Reading mutations in an antibody Fv against an adenylate-forming enzyme

The target is a class I adenylate-forming enzyme family protein from Pseudomonadota: MDANGLLHLRDRTSDMIISGGYNVYPREVEDALITHPAVLEVAVVGLPDDKWVEAVTAVVVLRAGQAATDVELIAHVAAGIASYKKPHRIVFAEAIPKTAVGKLDRKRLKAQLLV

The starting Fv, numbered sequentially along each chain, is: VH: QVQLTESGPGLVAPSQSLSITCTVSGFSLARSVIHWVRQPPGKGLEWLVVIFPEGGADYNSALKSRLSISKDNSKSQVFLKMNSLQTDDTAMYYCARRGLDAYWGQGTTLTVSS VL: DIELTQSPATLSVTPGDSVSLSCRASQSVSFLLHWYQQKSHESPRLLIKYTSQLESGIPSRFSGSGSGTDFTLSINSVETEDFGMYFCQQTYNLPLTFGGGTKLEIK

Structure prediction before any mutation:
């Protein structure tokens, strides 16, 4: 954490998630999810998990007035890319943190989800 | 399956130091995020500290000068030390595993009394 | 520090009533607001995570809503096992903070 009370990821991680012995790249999963018509924004992170070592976790902001279930979104990824790359969990959010230049802040999001 | 159990001395005198242990089972401590939270009698919850898988920690700044946290992954134990105890440190002390899900221990009572 | 203010402090209801508990944050906590239940002599139990997501094993009569600074826990048709304390918690910024609680008691 910094002196301003903001949560920050402590280690220098690659973007790659190692889940169940497979390499999973967040960008690939994000690109698959964003093609779903209900999805406005998405960020994918790996979180510690007893079963998978790292669980592929997608934080999704839905478009206003749209609905989708976690099952639908997981199936959408599995159909579009490989089944082992599908999210293990979907977290629905109203917003995802952004960097100073307006990009999604995956590292801060991961830190906030860890605690 | 997942279980966290706190243990500590129960009663200590003011100005002394304390060590409380959280013993865990049913999951890998090495891959887990563990918190300490306390609750004074009849009052709300106060977050104290978090320890991350790699051993780094973040402390409640109001208490940071008196707290330290460490762990021993091989023993599945997390240790909270608190120095310079005062009567208002009297509380139930909980350890908890947090991620997307939450698991709490049953807590251990600390009474600081002269 | 982000202060969470819960209201009402006490809510007296009859089993079968539907209720709403309020949590207001002193600044935006985005979606990172969670709800815990605590019964007498028990540790806290997570009910709702990330504003609106039901924790595994929690009955569907519990739901959460809100965003930013204003959040609501709703219980549809209160059951006798639901009486106790309810706390909100934010994980947006350090220190992590809890609300002061709402006591749900039998009328």
């Amino acid at each position: 954490m910094d002196a301003n009370g903001l949560l920050h990821l402590r280690d220098r991680t690659s973007d790659m998630i190692i889940s169940g012995g497979y390499n999973v790249y967040p960008r690939e999963v994000e690109d698959a999810l964003i093609t779903h018509p209900a999805v406005l924004e998405v960020a994918v992170v790996g979180l510690p998990d007893d079963k998978w070592v790292e669980a592929v976790t997608a934080v999704v902001v839905l478009r206003a007035g749209q609905a989708a279930t976690d099952v639908e979104l997981i199936a959408h990824v599995a159909a579009g890319i490989a089944s082992y790359k599908k999210p293990h969990r979907i977290v629905f959010a109203e917003a995802i943190p952004k960097t100073a230049v307006g990009k999604l802040d995956r590292k801060r999001l991961k830190a906030q989800l860890l605690v | 399956q997942v279980q966290l159990t706190e243990s500590g001395p129960g009663l200590v005198a003011p100005s002394q130091s304390l060590s409380i242990t959280c013993t865990v089972s049913g999951f890998s401590l090495a891959r887990s995020v563990i918190h300490w939270v306390r609750q004074p009698p009849g009052k709300g919850l106060e977050w104290l500290v978090v320890i991350f898988p790699e051993g780094g920690a973040d402390y409640n700044s109001a208490l940071k000068s008196r707290l330290s946290i460490s762990k021993d992954n091989s023993k599945s134990q997390v240790f909270l030390k608190m120095n310079s105890l005062q009567t208002d440190d009297t509380a139930m002390y909980y350890c908890a595993r947090r991620g997307l899900d939450a698991y709490w221990g049953q807590g251990t009572t600390l009474t600081v009394s002269s | 520090d982000i202060e969470l203010t819960q209201s009402p402090a006490t809510l007296s209801v009859t089993p079968g009533d539907s209720v709403s508990l309020s949590c207001r944050a002193s600044q935006s906590v985005s979606f990172l607001l969670h709800w815990y239940q605590q019964k007498s002599h028990e540790s806290p139990r997570l009910l709702i995570k990330y504003t609106s997501q039901l924790e595994s094993g929690i009955p569907s009569r519990f739901s959460g809503s809100g965003s930013g600074t204003d959040f609501t826990l709703s219980i549809n048709s209160v059951e006798t096992e639901d009486f106790g304390m309810y706390f909100c918690q934010q994980t947006y910024n350090l220190p992590l903070t809890f609300g002061g609680g709402t006591k749900l008691e039998i009328k």

Every structure and outcome here is a computed prediction, and none has been measured.

What happens when VL F31D puts an acid into CDR-L1? It is predicted to be very harmful. F31 rests on target V59, V91, A93 and L109, whereas the mutant cannot be placed on the target with any confidence. Aspartate is short, charged and costly to strip of water, so it probably cannot replace a ring on this greasy patch. The starting design remains the running best.

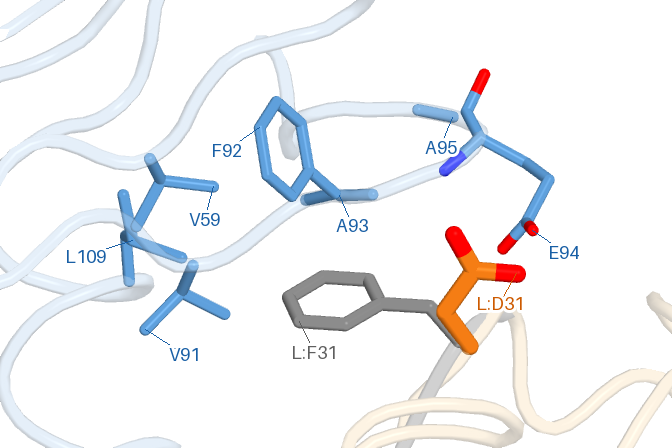
VL F31D, laid onto the earlier design's pose near target V59, V91, A93 and L109, with the old side chain gray, the new one orange and target residues blue. Dashes in these pictures mark polar contacts in a single prediction; a bond that most other predictions lack is treated as absent in the text.

How does VH G99N, in CDR-H3, fare? It outperforms the starting design in silico and becomes the running best. Glycine only grazes target L114, asparagine only grazes P48 and L114, and VH R98 loses its packing on target V115. These contacts do not explain the gain, though replacing a flexible glycine might steady the loop.

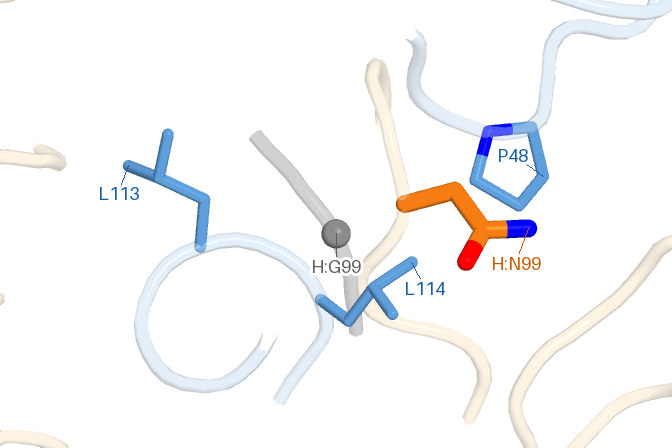
VH G99N with target P48, L113 and L114.

What about VH D58N, in CDR-H2, together with VL F31W? The pair is predicted to be harmless but no improvement, and is not kept. VH 58 trades a salt bridge with target R10 for glancing contacts. The tryptophan still covers target V59, V91 and A93, leaves L109 and L113, and adds contact with E94 and a hydrogen bond to the A95 backbone, while the pose shifts. A large ring seems to suit this patch far better than an acid.

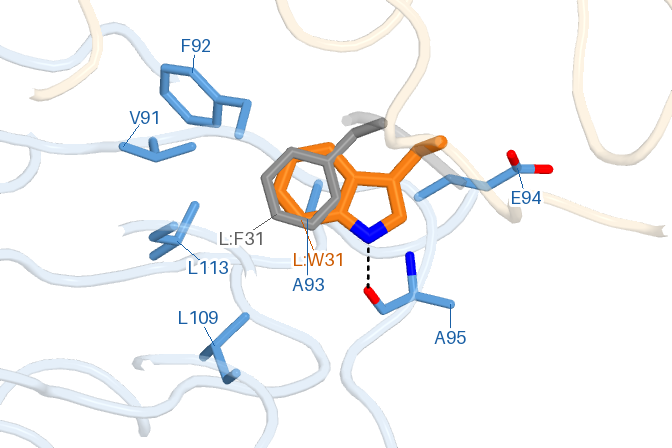
VL F31W with target V91, A93, E94, A95, L109 and L113.

Where do VH H35S, in CDR-H1, and VH L100R, in CDR-H3, leave us? In silico they leave us about level, so the running best stands. H35 packs on target V115 and hydrogen-bonds to its backbone, while serine makes no lasting contact. L100 lies against target D49 and R89, and arginine brings a like charge near R89. New contacts may compensate: VH R98 packs on target V115, and VL T91 bonds to the target Q112 backbone.

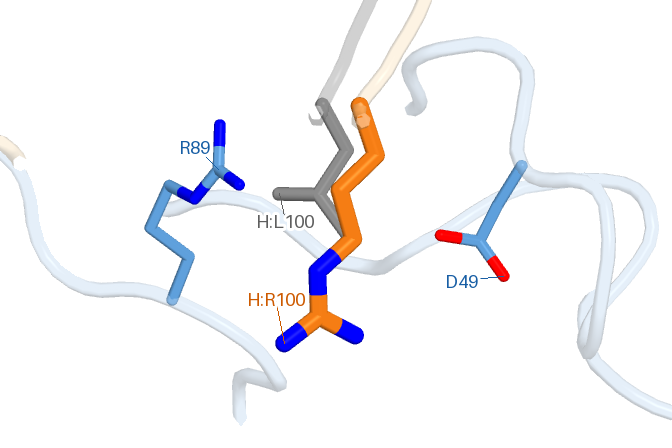
VH L100R with target D49 and R89.

Suppose we combine VH V33W, in CDR-H1, with VL Y92S, in CDR-L3? This is expected to hurt, and we discard it. Tryptophan keeps valine's contact with target L114 and adds P48, but VL 92 loses its backbone hydrogen bond to target Q112. VH H35 also loses its bond to target V115, and VH F52 its packing there. The bulky ring may disturb that site, although the two mutations cannot be separated here.

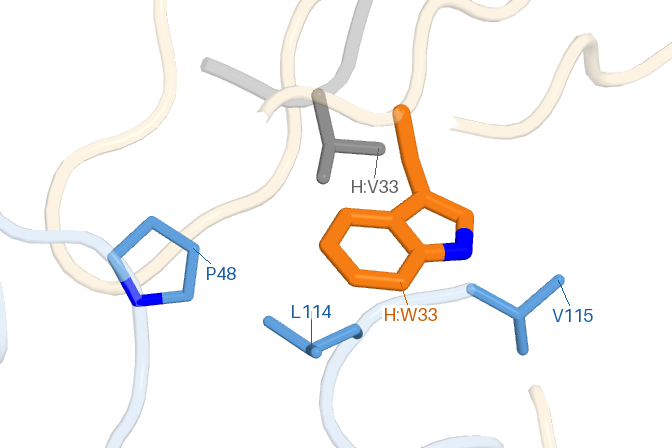
VH V33W with target P48, L114 and V115.

What does VL Y50L do in CDR-L2? It is predicted to be harmless, without displacing the running best. Leucine packs on target V91 and L113 as tyrosine does, but cannot hydrogen-bond to the L113 backbone. Meanwhile VH N99 gains packing and a backbone bond at target P48. Nonpolar coverage may be enough at VL 50, or that gain may offset the loss.

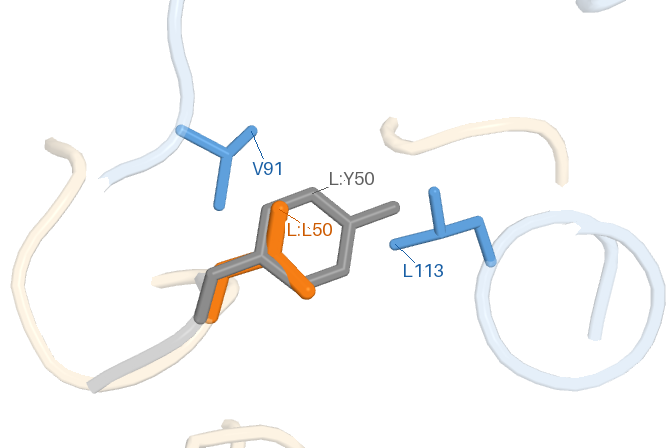
VL Y50L with target V91 and L113.

How does a mutant with VL L32G, in CDR-L1, and VL N93W, in CDR-L3, compare? It underperforms in silico and is dropped. Glycine gives up leucine's packing on target Q112. N93 packs on target G5 and L6 and hydrogen-bonds to R108, while tryptophan merely brushes A3 and N4. Some contacts with target V115 go too. Either the missing side chain or the missing polar partner could be responsible.

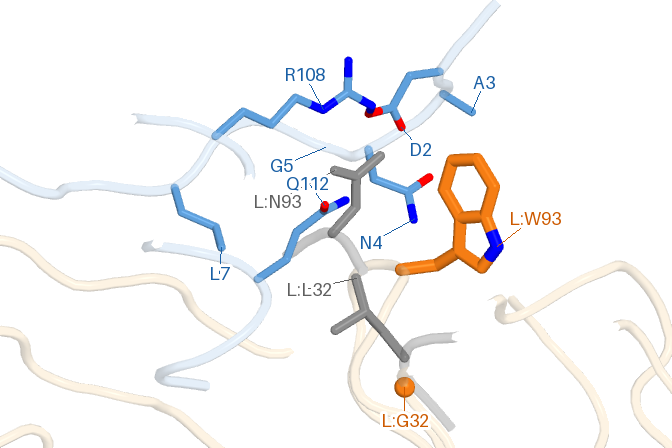
VL N93W and L32G with target A3, N4, G5, R108 and Q112.

And if VL Y92S is paired with VL L94R, also in CDR-L3? The running best stays, as the pair is expected neither to help nor to hurt. This time S92 retains the bond to target Q112, which uses the binder's backbone and so need not depend on a ring. L94 packs on target M1 and L7 and bonds backbone to backbone with G5, whereas arginine only skims A111 and V115.

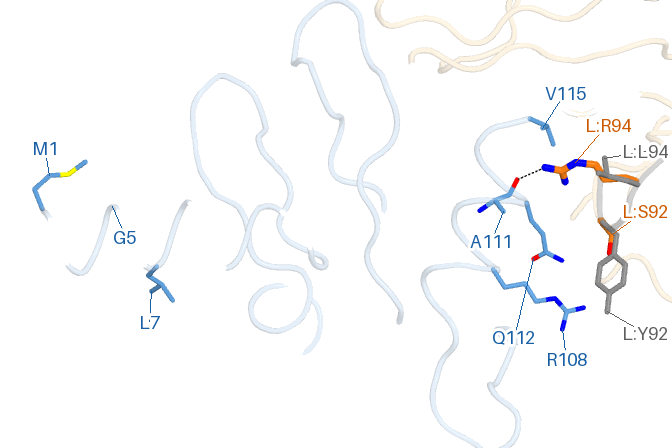
VL L94R and Y92S with target M1, G5, L7, A111, Q112 and V115.

What of VL L94Q alone? It is predicted to be harmless, with no advantage to carry forward. Glutamine also abandons target M1, G5 and L7, making only faint contact with V115. With two polar replacements tolerated, leucine's hold on the target's N-terminal loop probably contributes little.

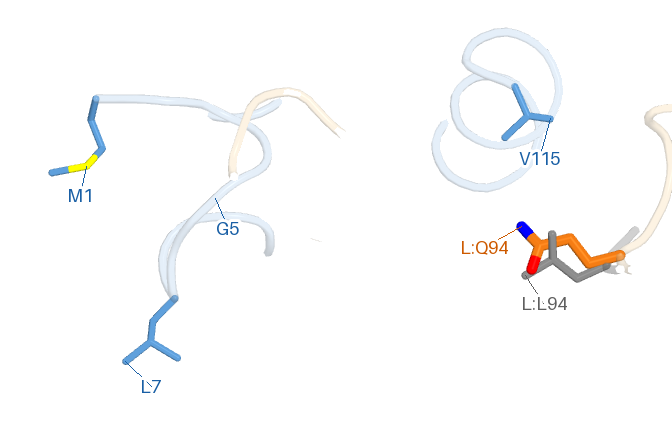
VL L94Q with target M1, G5, L7 and V115.

What follows from VL L32I with VL Y50F? The mutant underperforms the running best in silico and is set aside. Isoleucine still packs on target Q112, and phenylalanine on V91 and L113. The hydrogen bond to the L113 backbone disappears, but Y50L lost it without a net cost. Isoleucine's branching close to the backbone may fit poorly, though the contacts do not show this.

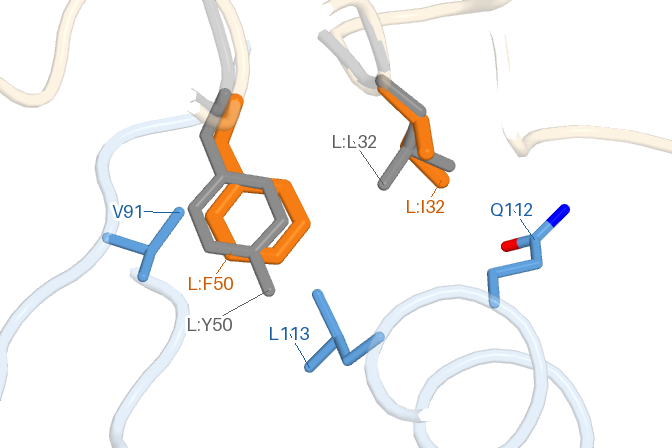
VL Y50F and L32I with target V91, Q112 and L113.

What do we get from VH F27Y, in CDR-H1, plus VH L100T? No appreciable change is predicted, so neither is kept. Tyrosine packs on target D49 and D50, where phenylalanine only brushed D50. Threonine leaves target R89 but hydrogen-bonds to D49 and, backbone to backbone, to P48. VH D101 now sits near the like-charged target D50, which may cancel these gains.

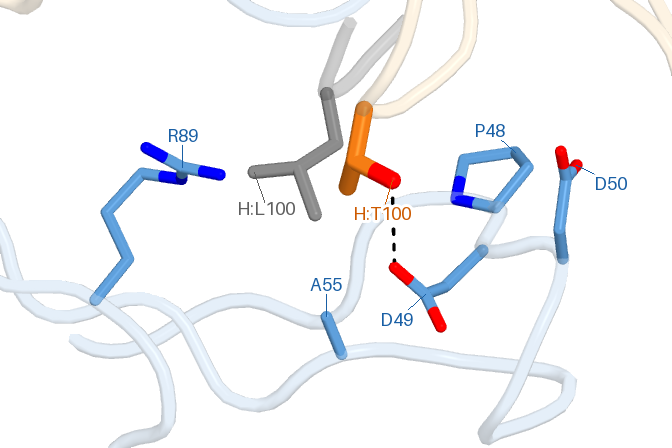
VH L100T with target P48, D49, D50 and R89.

How about VL Y92D with VL N93I? Together they are predicted to be harmful, and the running best holds. Aspartate hydrogen-bonds to target Q112 in place of the old backbone bond, but isoleucine loses asparagine's contacts with target G5, L6 and R108. Both hydrophobic replacements of N93 occur in poorer mutants, suggesting that a small polar side chain belongs beside R108, though neither was tested alone.

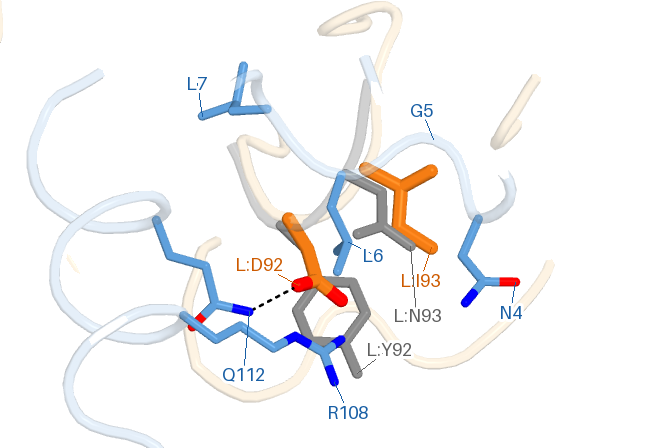
VL Y92D and N93I with target G5, L6, R108 and Q112.

What happens when VH D58N meets VL L32I? The combination is expected to hurt and is not adopted. VH 58 exchanges its salt bridge with target R10 for a hydrogen bond to the G5 backbone. I32 still touches target Q112, but its neighbor VL F31 comes off target L109. Since D58N was tolerated in another pairing and both L32I mutants fall behind, isoleucine is the likelier, though unproven, cause.

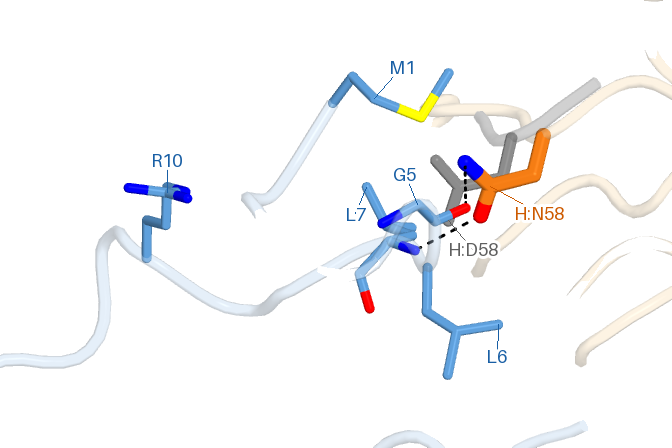
VH D58N with target G5, L6 and R10.

What does VL L96F bring to CDR-L3? It is predicted to be harmless, and the running best is unchanged. Both side chains pack on target V115, although VL T91 now loses V115 and VL Y92 its bond to target Q112. The larger ring seems to fit without adding anything overall.

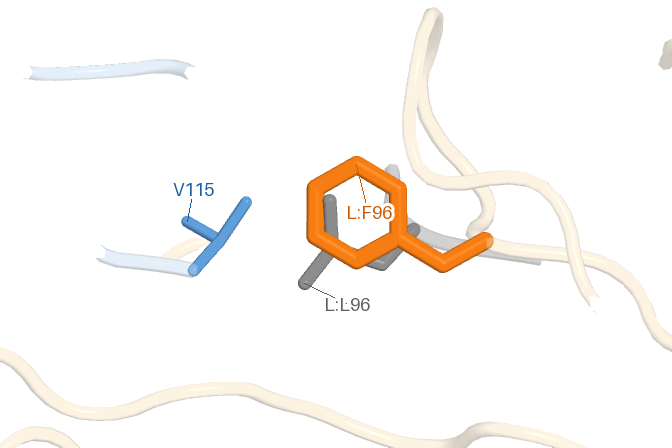
VL L96F with target V115.

And VH R97Y, in CDR-H3, with the framework mutation VL K49R? They perform about like the running best in silico and are left behind. Tyrosine forfeits the salt bridge to target D50, but VH F27, S28 and R31 pick up contacts with that residue, perhaps compensating. At VL 49, arginine adds packing on target R89 while remaining, like lysine, a positive charge beside another.

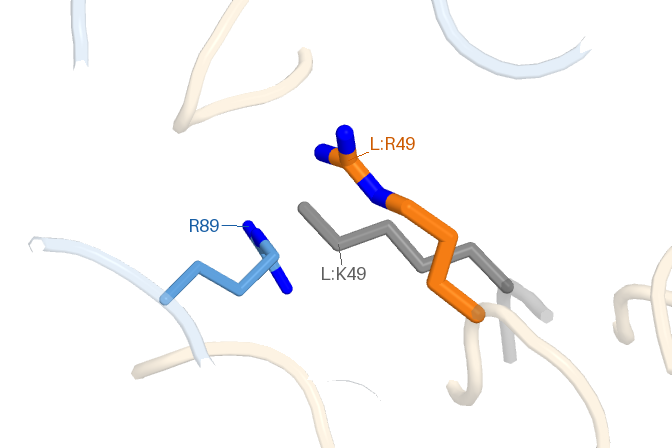
VL K49R with target R89.

What comes of VL L32F with VL Y92F? The pair is predicted to be helpful and becomes the running best. L32 packed only on target Q112, while F32 also reaches P97 and L113. F92 keeps the backbone bond to Q112 and packs on P97 and Q112. VL F31 leaves target L109 and L113, and VH S28 and R31 gain hydrogen bonds to target D50. Broader nonpolar coverage around P97 plausibly explains the gain, but neither mutation can take the credit alone.

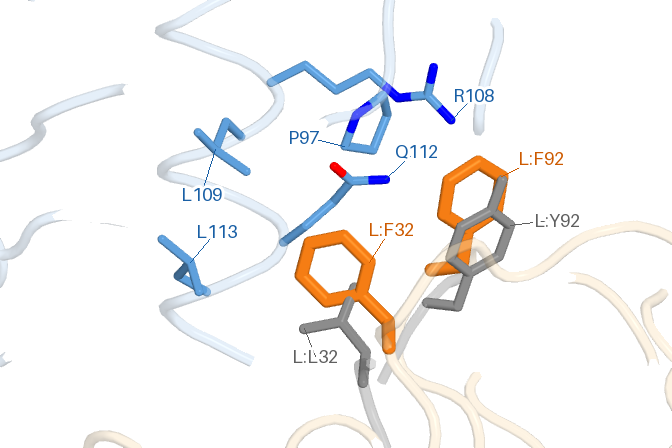
VL Y92F and L32F with target P97, Q112 and L113.

The overall best carries VH G99N, VL L32F and VL Y92F, and far outperforms the start in silico, with a confidently modelled interface: VH: QVQLTESGPGLVAPSQSLSITCTVSGFSLARSVIHWVRQPPGKGLEWLVVIFPEGGADYNSALKSRLSISKDNSKSQVFLKMNSLQTDDTAMYYCARRNLDAYWGQGTTLTVSS VL: DIELTQSPATLSVTPGDSVSLSCRASQSVSFFLHWYQQKSHESPRLLIKYTSQLESGIPSRFSGSGSGTDFTLSINSVETEDFGMYFCQQTFNLPLTFGGGTKLEIK

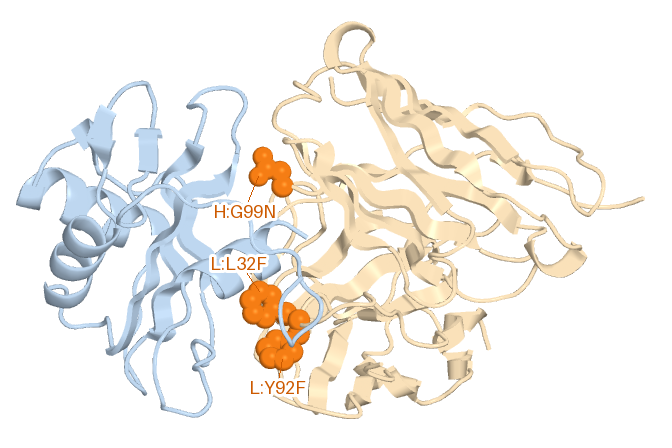
The whole final complex, with the target pale blue, the binder pale orange and side chains that differ from the start as orange spheres.

So what does this target want? The predictions favor an aromatic at VL 31 over target V59, V91 and A93, phenylalanines at VL 32 and 92 around target P97 and Q112, and tyrosine or leucine at VL 50 against target V91 and L113. They favor asparagine at VL 93, beside target R108, and at VH 99, which hydrogen-bonds to target R89 in the final model. Target V115 is enclosed by VH H35, F52 and R98 and VL T91 and L96, while target D50 takes polar contacts from VH S28, R31 and R97. VL 94 and VH 100 appear permissive.

Above all, the predictions argue against aspartate at VL 31. More tentatively, because these came in pairs, they disfavor glycine or isoleucine at VL 32, hydrophobic side chains at VL 93 and tryptophan at VH 33.